# A minibinder for the loops of a halocyanin

The target was a halocyanin domain protein from Halobacteriales, a relative of the small blue copper proteins that carry electrons. The binding site consisted mostly of loops, including R71, P96, S110, S111, A113 and V134 to H136, with S138 and M139 on a helix alongside.

Target sequence: MLAATGSAVAAALAGCLGGGGPSATSDDWEYLEDGPDYGGWFDDTGNFEGTVDWTGRDSVTIDVGAGDDGRLFAPPAVRVDAGTTITWEWSGAGGPHNVVAEDGSFDSGSSTASGDATYEYTPESTGTYRYVCVPHESMGMVGAVDVV

Starting binder, 94 residues: SEEDKKKIRELLDKQDKLVEKVYETKKREKYEEEYKKYVKEIGKLTKDKEFLIPLYDAYGWFLALDPDIPPDSEDNVALKEYRKAMKKAKKLVQ

The predicted pose of the binder on its target:
């Protein structure tokens, strides 16, 4: 894990690395071999390396405002079981962000730049849910949740 | 082109007018689709990343506006940051 500092997700203010938001990637993530084909959805998303396998967990956390510029979701693509609680945690980096599903199934509302903000969603239906940060969508700030 | 820059400046002015309406009516949600339309129109006219960054940041601050906070309050951080981002964007299309 992180040998020099605390978790970027849970304690971002207590042991933050210098510069922008939390790391855009993690060596701890295990990627699916046969994850969904998102087409060109992540073409401009620099930290996309596949779908992180988070099945078997009760809850998971996605950073909002990750990467050197603070304009990424980290991880950008995840697979979870139906019934898993997903928490998006804002880092405070990269300006104001929100989390809005393309099909309207979840919407965090007003953009915020607060490093204390969180938003939770528990998907109950299987499917692939694409979502964006509305103001930064055109910069590649997009994500996906694959619910199995 | 100079014609494209003129169109961009006109669309940026329309965005500022929507911000004025947000505070006059105390309704941000009512103007969000119109604001988004102008952002998309500008994105068709230019792919200049130096300009697009403050444009999209201003859009983020527009979506953070709280019309219950007076526009002249020192607590109105979102409006101050919106104005900073718009100033940068407008300078880049002069």
């Amino acid at each position: 894990m992180l040998a020099a500092t605390g978790s970027a997700v849970a304690a971002a203010l207590a042991g933050c690395l210098g510069g922008g938001g939390p790391s855009a990637t993690s060596d701890d993530w295990e990627y699916l071999e046969d994850g969904p084909d998102y087409g060109g959805w992540f073409d401009d998303t620099g930290n996309f390396e596949g779908t992180v396998d988070w099945t078997g967990r009760d809850s998971v956390t996605i950073d909002v405002g990750a990467g050197d510029d603070g304009r990424l979701f980290a991880p950008p693509a995840v697979r979870v079981d139906a019934g898993t609680t997903i928490t998006w945690e804002w880092s405070g980096a990269g300006g104001p962000h929100n989390v809005v599903a393309e099909d309207g199934s979840f919407d965090s509302g007003s953009s915020t730049a607060s490093g204390d903000a969180t938003y939770e969603y528990t998907p109950e239906s299987t499917g692939t849910y694409r979502y964006v940060c509305v103001p930064h969508e055109s910069m590649g700030m997009v994500g996906a949740v694959d619910v199995v | 082109s100079e014609e494209d820059k003129k169109k961009i400046r006109e669309l940026l002015d329309k965005q500022d007018k929507l911000v004025e309406k947000v505070y006059e009516t105390k309704k941000r949600e009512k103007y969000e689709e119109e604001y988004k339309k102008y952002v998309k129109e500008i994105g068709k006219l230019t792919k200049d990343k130096e300009f697009l960054i403050p444009l999209y940041d201003a859009y983020g601050w527009f979506l953070a506006l709280d019309p219950d906070i007076p526009p002249d309050s020192e607590d109105n951080v979102a409006l101050k940051e919106y104005r900073k981002a718009m100033k940068k964007a407008k300078k880049l299309v002069q």

All structures and binding outcomes here came from computer prediction rather than experiment.

In the starting model, the binder's helix 3 lay across the site. Its Y56 rested against target S138 and M139, while D57 formed a salt bridge with target R71 and a hydrogen bond to H136. Binder Y59 and L63 both covered target V134 and P135, and L63 also made a backbone-to-backbone hydrogen bond with S111. Binder W61 sat against target P96 and A113, and A64 against S111. From helix 2, R28 hydrogen-bonded to target S110.

Mutations below always refer to the binder. Each design was compared with the parent sequence, the best one found up to that point.

## The face of helix 3

The first design combined Y59A and A64Y and was predicted to bind far worse. It removed the ring covering target V134 and P135 and put a ring where a methyl group had met S111. No reliable pose emerged, so lost packing and new crowding were both plausible causes.

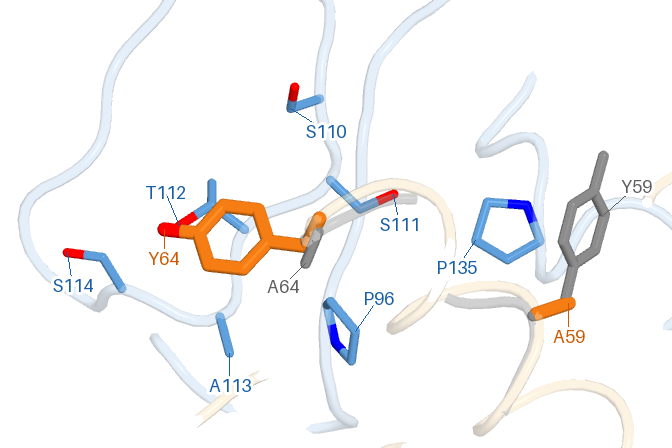
A64Y and Y59A overlaid on the parent's pose near target S111 and P135, with old side chains gray, new ones orange and target residues blue. Dashes in these pictures mark polar contacts in a single prediction; some don't hold up in repeat predictions, and the text doesn't count them.

D57Q with Y59L also gave much worse predicted binding. Glutamine can hydrogen-bond but lacks the charge that paired with target R71, and leucine offers P135 no flat aromatic face. The binder could not be placed with confidence.

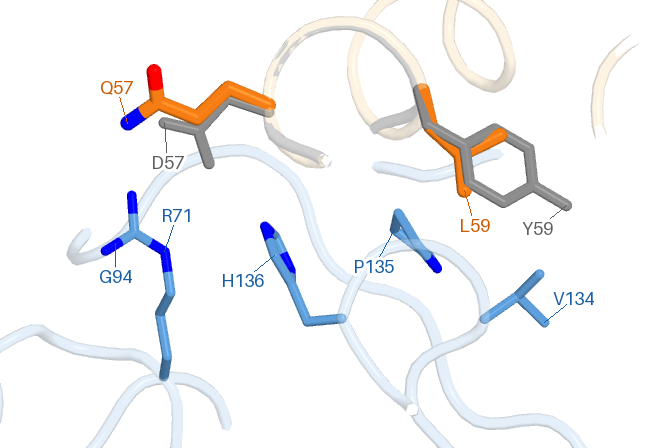
D57Q and Y59L overlaid on the parent's pose, with target R71, V134, P135 and H136.

Next came Y56W and D57S, predicted to bind far worse. Tryptophan added bulk where tyrosine had met target S138 and M139, while serine is neutral and probably too short to engage R71 and H136 as aspartate did. The resulting pose was uncertain.

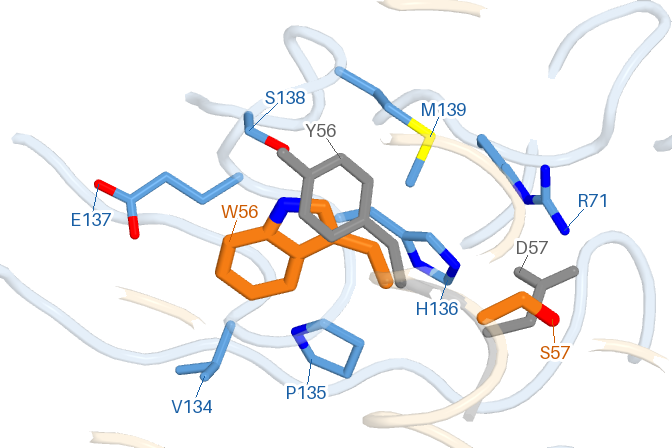
Y56W and D57S beside target R71, H136, S138 and M139.

For L63N and A64R, the prediction was again much worse binding, without a dependable structure. Asparagine resembles leucine in size, but its polar amide is an unlikely match for the nonpolar target V134 and P135. Arginine put a long, charged chain where alanine had tucked against S111.

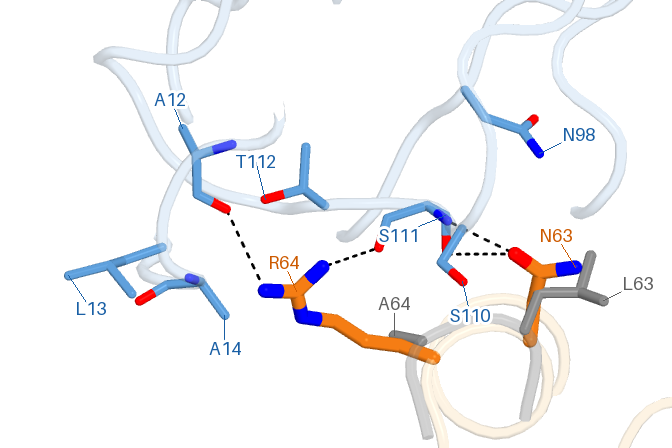
L63N and A64R near target N98, S110 and S111.

The Y56R and Y59R design was predicted to bind far worse. Both tyrosines had rested on largely nonpolar surface, including target M139, V134 and P135. Burying positive charges there would probably be costly, though the model was too uncertain to show it.

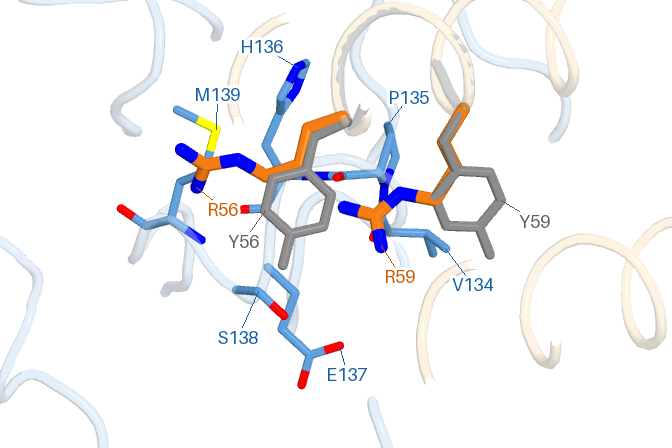
Y56R and Y59R overlaid on the parent's pose, along target V134 to M139.

## Around the target's S110 and S111

Pairing R28H with A64L made predicted binding much worse. Histidine is shorter than the arginine that had reached target S110, and leucine needs more room beside S111 than alanine. With no convincing pose, the two effects could not be separated.

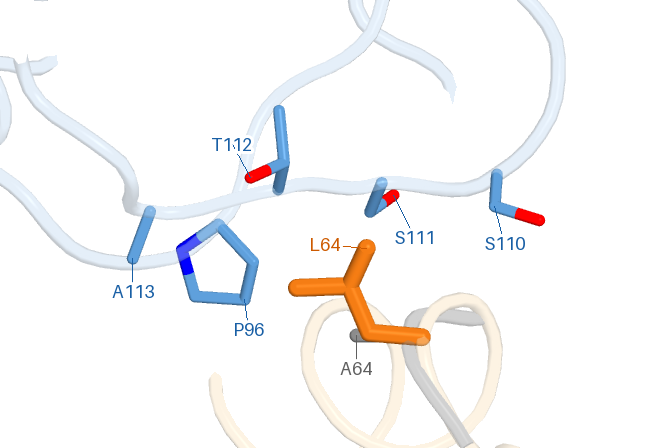
A64L overlaid on the parent's pose, near target P96, S110 and S111.

D57G and A64N together were predicted to bind far worse, and their complex was poorly defined. Glycine removed the side chain that had held target R71 and H136, and it tends to destabilize helices. Asparagine could in principle hydrogen-bond to S111, but it may not have fitted.

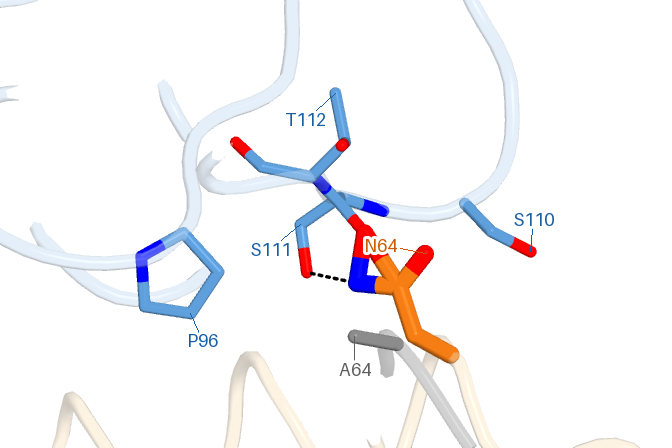
A64N beside target P96, S110, S111 and T112.

L63N returned, this time with A64Y, and the computed binding was far worse. Again a polar group replaced the leucine on target V134 and P135, and a large residue replaced the alanine at S111. No trustworthy pose was found, and since neither mutation was tested alone, either could have been responsible.

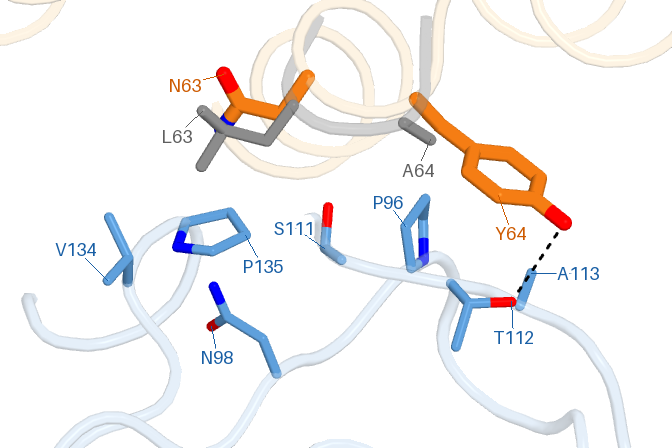
L63N and A64Y near target S111, V134 and P135.

A design carrying I53Q and L63Q was predicted to bind much worse. The binder's I53 had only grazed target R71 and M139, whereas Q53 packed against both. Q63 hydrogen-bonded to S111 and still touched P135, but the V134 contact and the backbone-to-backbone bond disappeared, as did A64's packing on S111. The new contacts apparently did not make up for the loosening at this end of the helix.

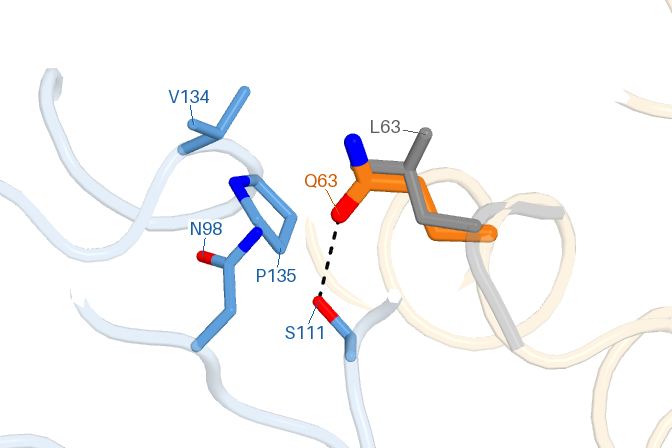
L63Q with target N98, S111, V134 and P135.

## The N-terminus and helix 4

S1G with Y82W was predicted to bind better. Position 1 lay in the binder's terminal loop and position 82 in helix 4, and neither touched the target consistently before or after, so contacts did not explain the gain. The larger ring might have helped the binder's own packing, but that is conjecture. Both mutations entered the parent sequence.

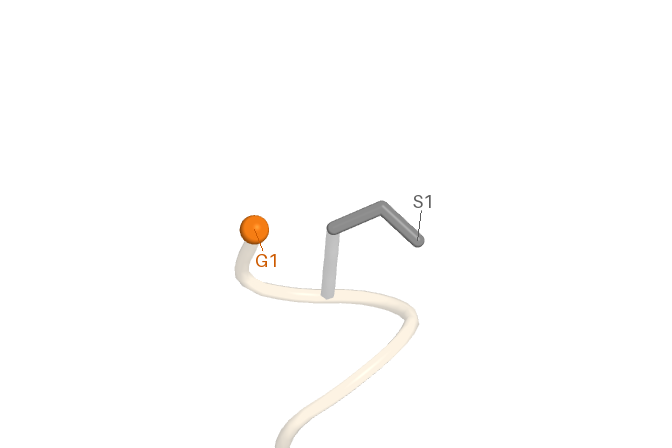
S1G, with no target residue close enough to be drawn.

## Facing P96, P135 and M139

On this new parent sequence, Y59N and W61Y gave far worse predicted binding. Binder N59 lost target V134 and only brushed P135, while Y61 kept P96 but lost A113. The helix seemed to shift: I53 settled against target M139, the G60 backbone bonded to S111, and L63 traded its backbone bond with S111 for one with S110. The smaller side chains probably covered the prolines and their neighbors less effectively.

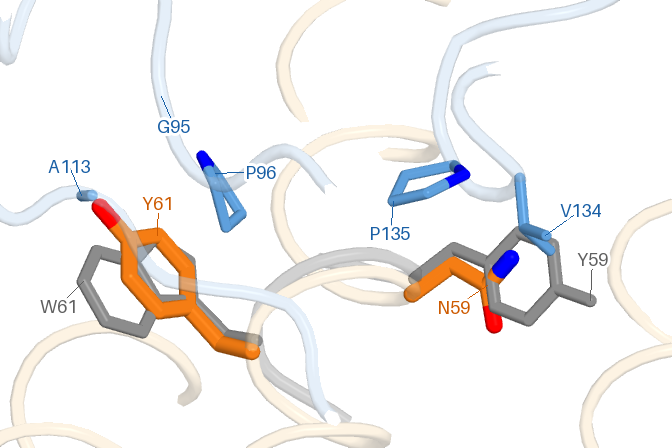
W61Y and Y59N with target P96, A113, V134 and P135.

I53E and Y56N were predicted to bind much worse. Binder E53 packed against target R71 and M139 and added a salt bridge to R71. N56 still touched M139 and hydrogen-bonded to S138 in place of packing on it. These bonds looked attractive, but polar groups must shed water to form them, and they may have been worth less than the tyrosine's broad surface.

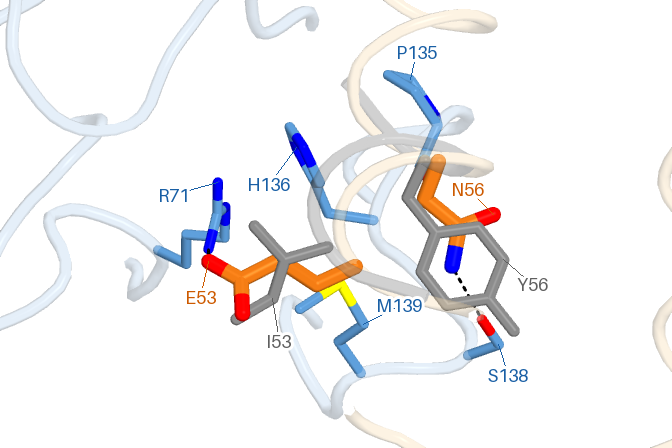
Y56N and I53E beside target R71, S138 and M139.

With G60L and A64V, predicted binding became far worse and no reliable pose remained. The binder's G60 had made only light contact with target P96, S111 and P135. That need not mean there was space to fill: having no side chain may have let the helix approach so closely. Valine also added branching next to S111.

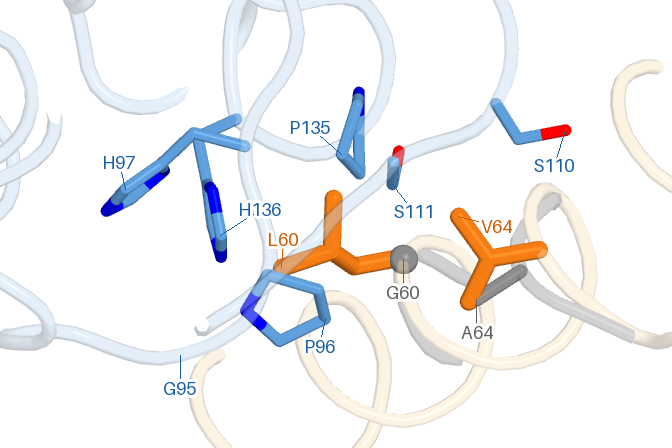
G60L and A64V overlaid on the parent's pose, near target P96, S111 and P135.

The Y59Q and L63I design was predicted to bind far worse. Binder Q59 touched target P135 and hydrogen-bonded to its backbone, but lost V134. I63 packed against S110, S111, V134 and P135, yet lacked the backbone bond to S111. The missing ring, the missing bond or both may have outweighed the wider spread of contacts.

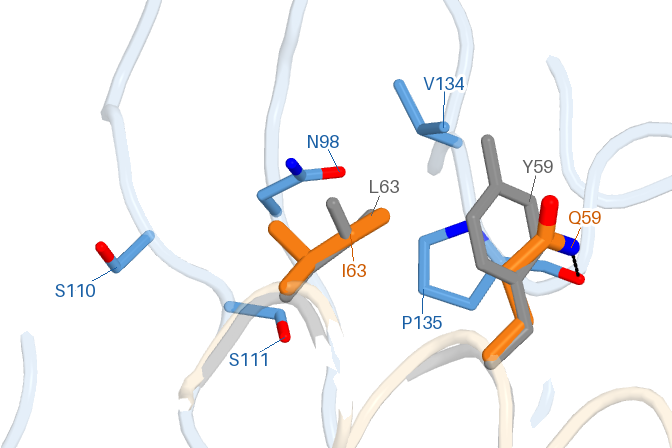
L63I and Y59Q with target S110, S111, V134 and P135.

Combining G60N with W61E led to much worse predicted binding. As with leucine, asparagine at 60 may have crowded the target's loops. Glutamate replaced the broad ring on target P96 and A113 with a charge that neither residue could neutralize. The binder's position was left uncertain.

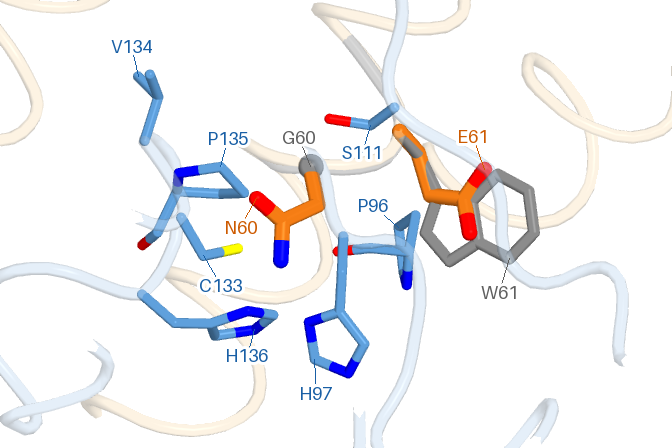
G60N and W61E overlaid on the parent's pose, near target P96, S111 and P135.

## Helix 3 near position 56, and helix 4

L55F and R83K were predicted to bind better. The first introduced an aromatic ring in helix 3, and the second kept a positive charge in helix 4. Neither position made lasting contact with the target in either model, so any benefit was presumably indirect, perhaps through support for the binding helix. Both were carried into the parent sequence alongside S1G and Y82W.

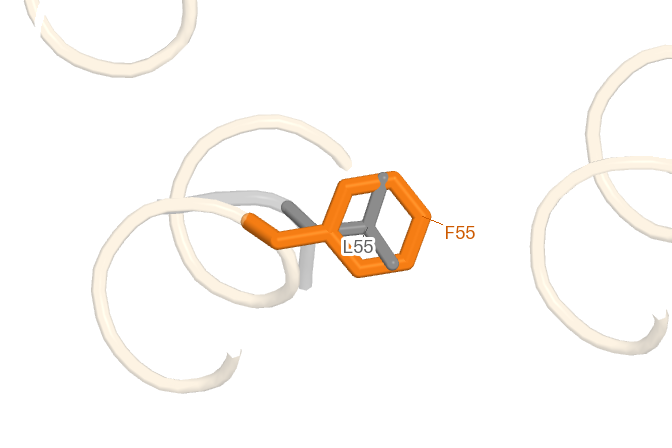
L55F, with no target residue near enough to be shown.

Y56M with Y59K was predicted to bind far worse, and its placement was unreliable. Methionine stayed nonpolar opposite target S138 and M139 but lacked the rigid ring, while lysine brought a charge to V134 and P135. Flexible chains seemed poor substitutes for this pair of tyrosines.

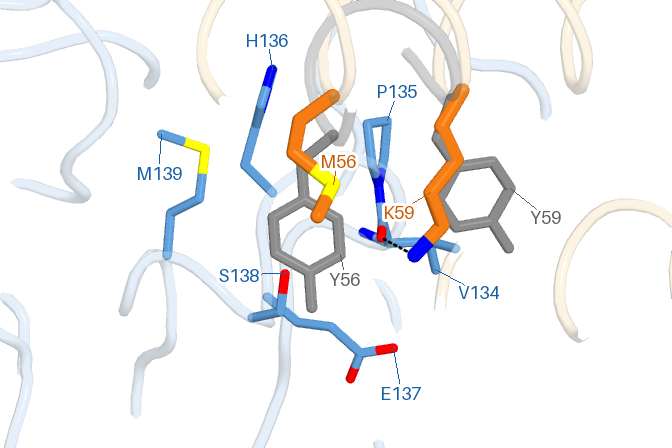
Y56M and Y59K along target V134 to M139.

For Y56N and D57R, modelled binding was much worse. Asparagine shrank the side chain facing target S138 and M139. Arginine reversed the charge opposite R71, probably turning attraction into repulsion, although no credible pose was available to confirm it.

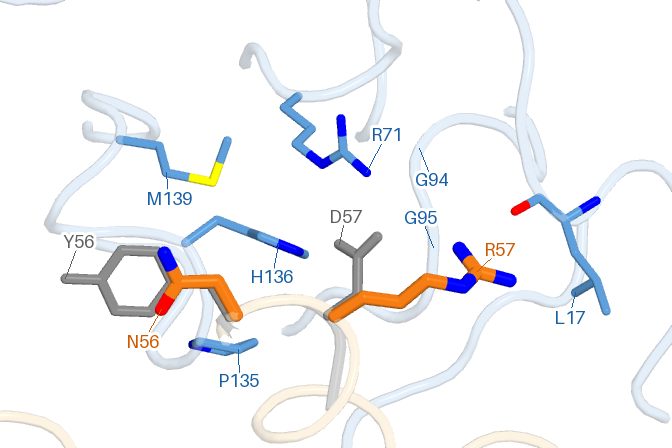
Y56N and D57R overlaid on the parent's pose, with target R71, H136 and M139.

## What this target wants

The best design carried S1G, L55F, Y82W and R83K. It was predicted to bind far better than the starting binder, through a confidently modelled interface with the same contacts.

Final binder: GEEDKKKIRELLDKQDKLVEKVYETKKREKYEEEYKKYVKEIGKLTKDKEFLIPFYDAYGWFLALDPDIPPDSEDNVALKEWKKAMKKAKKLVQ

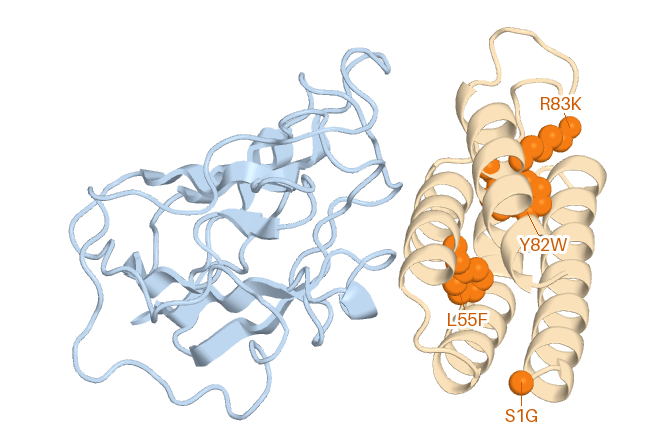
The final complex, with the target pale blue, the binder pale orange and side chains changed from the start shown as orange spheres.

The predictions favored the original face of helix 3. Aromatic rings suited the nonpolar patches: binder Y56 on target S138 and M139, Y59 on V134 and P135, and W61 on P96 and A113. An acid at binder position 57 matched target R71 and H136. L63 combined nonpolar packing with a backbone bond to target S111, and R28 supplied a long hydrogen-bond donor for S110. Where the helix ran close to the loops, G60 and A64 were favored, probably for their small size.

The predictions argued against enlarging 60 or 64, removing or reversing the charge at 57, and trading the rings or L63 for polar side chains, even when new hydrogen bonds appeared. Mutations always came in pairs, so these preferences remain inferences for any single position. Both predicted gains came from residues without steady target contact, which favors keeping this face intact and refining the scaffold around it.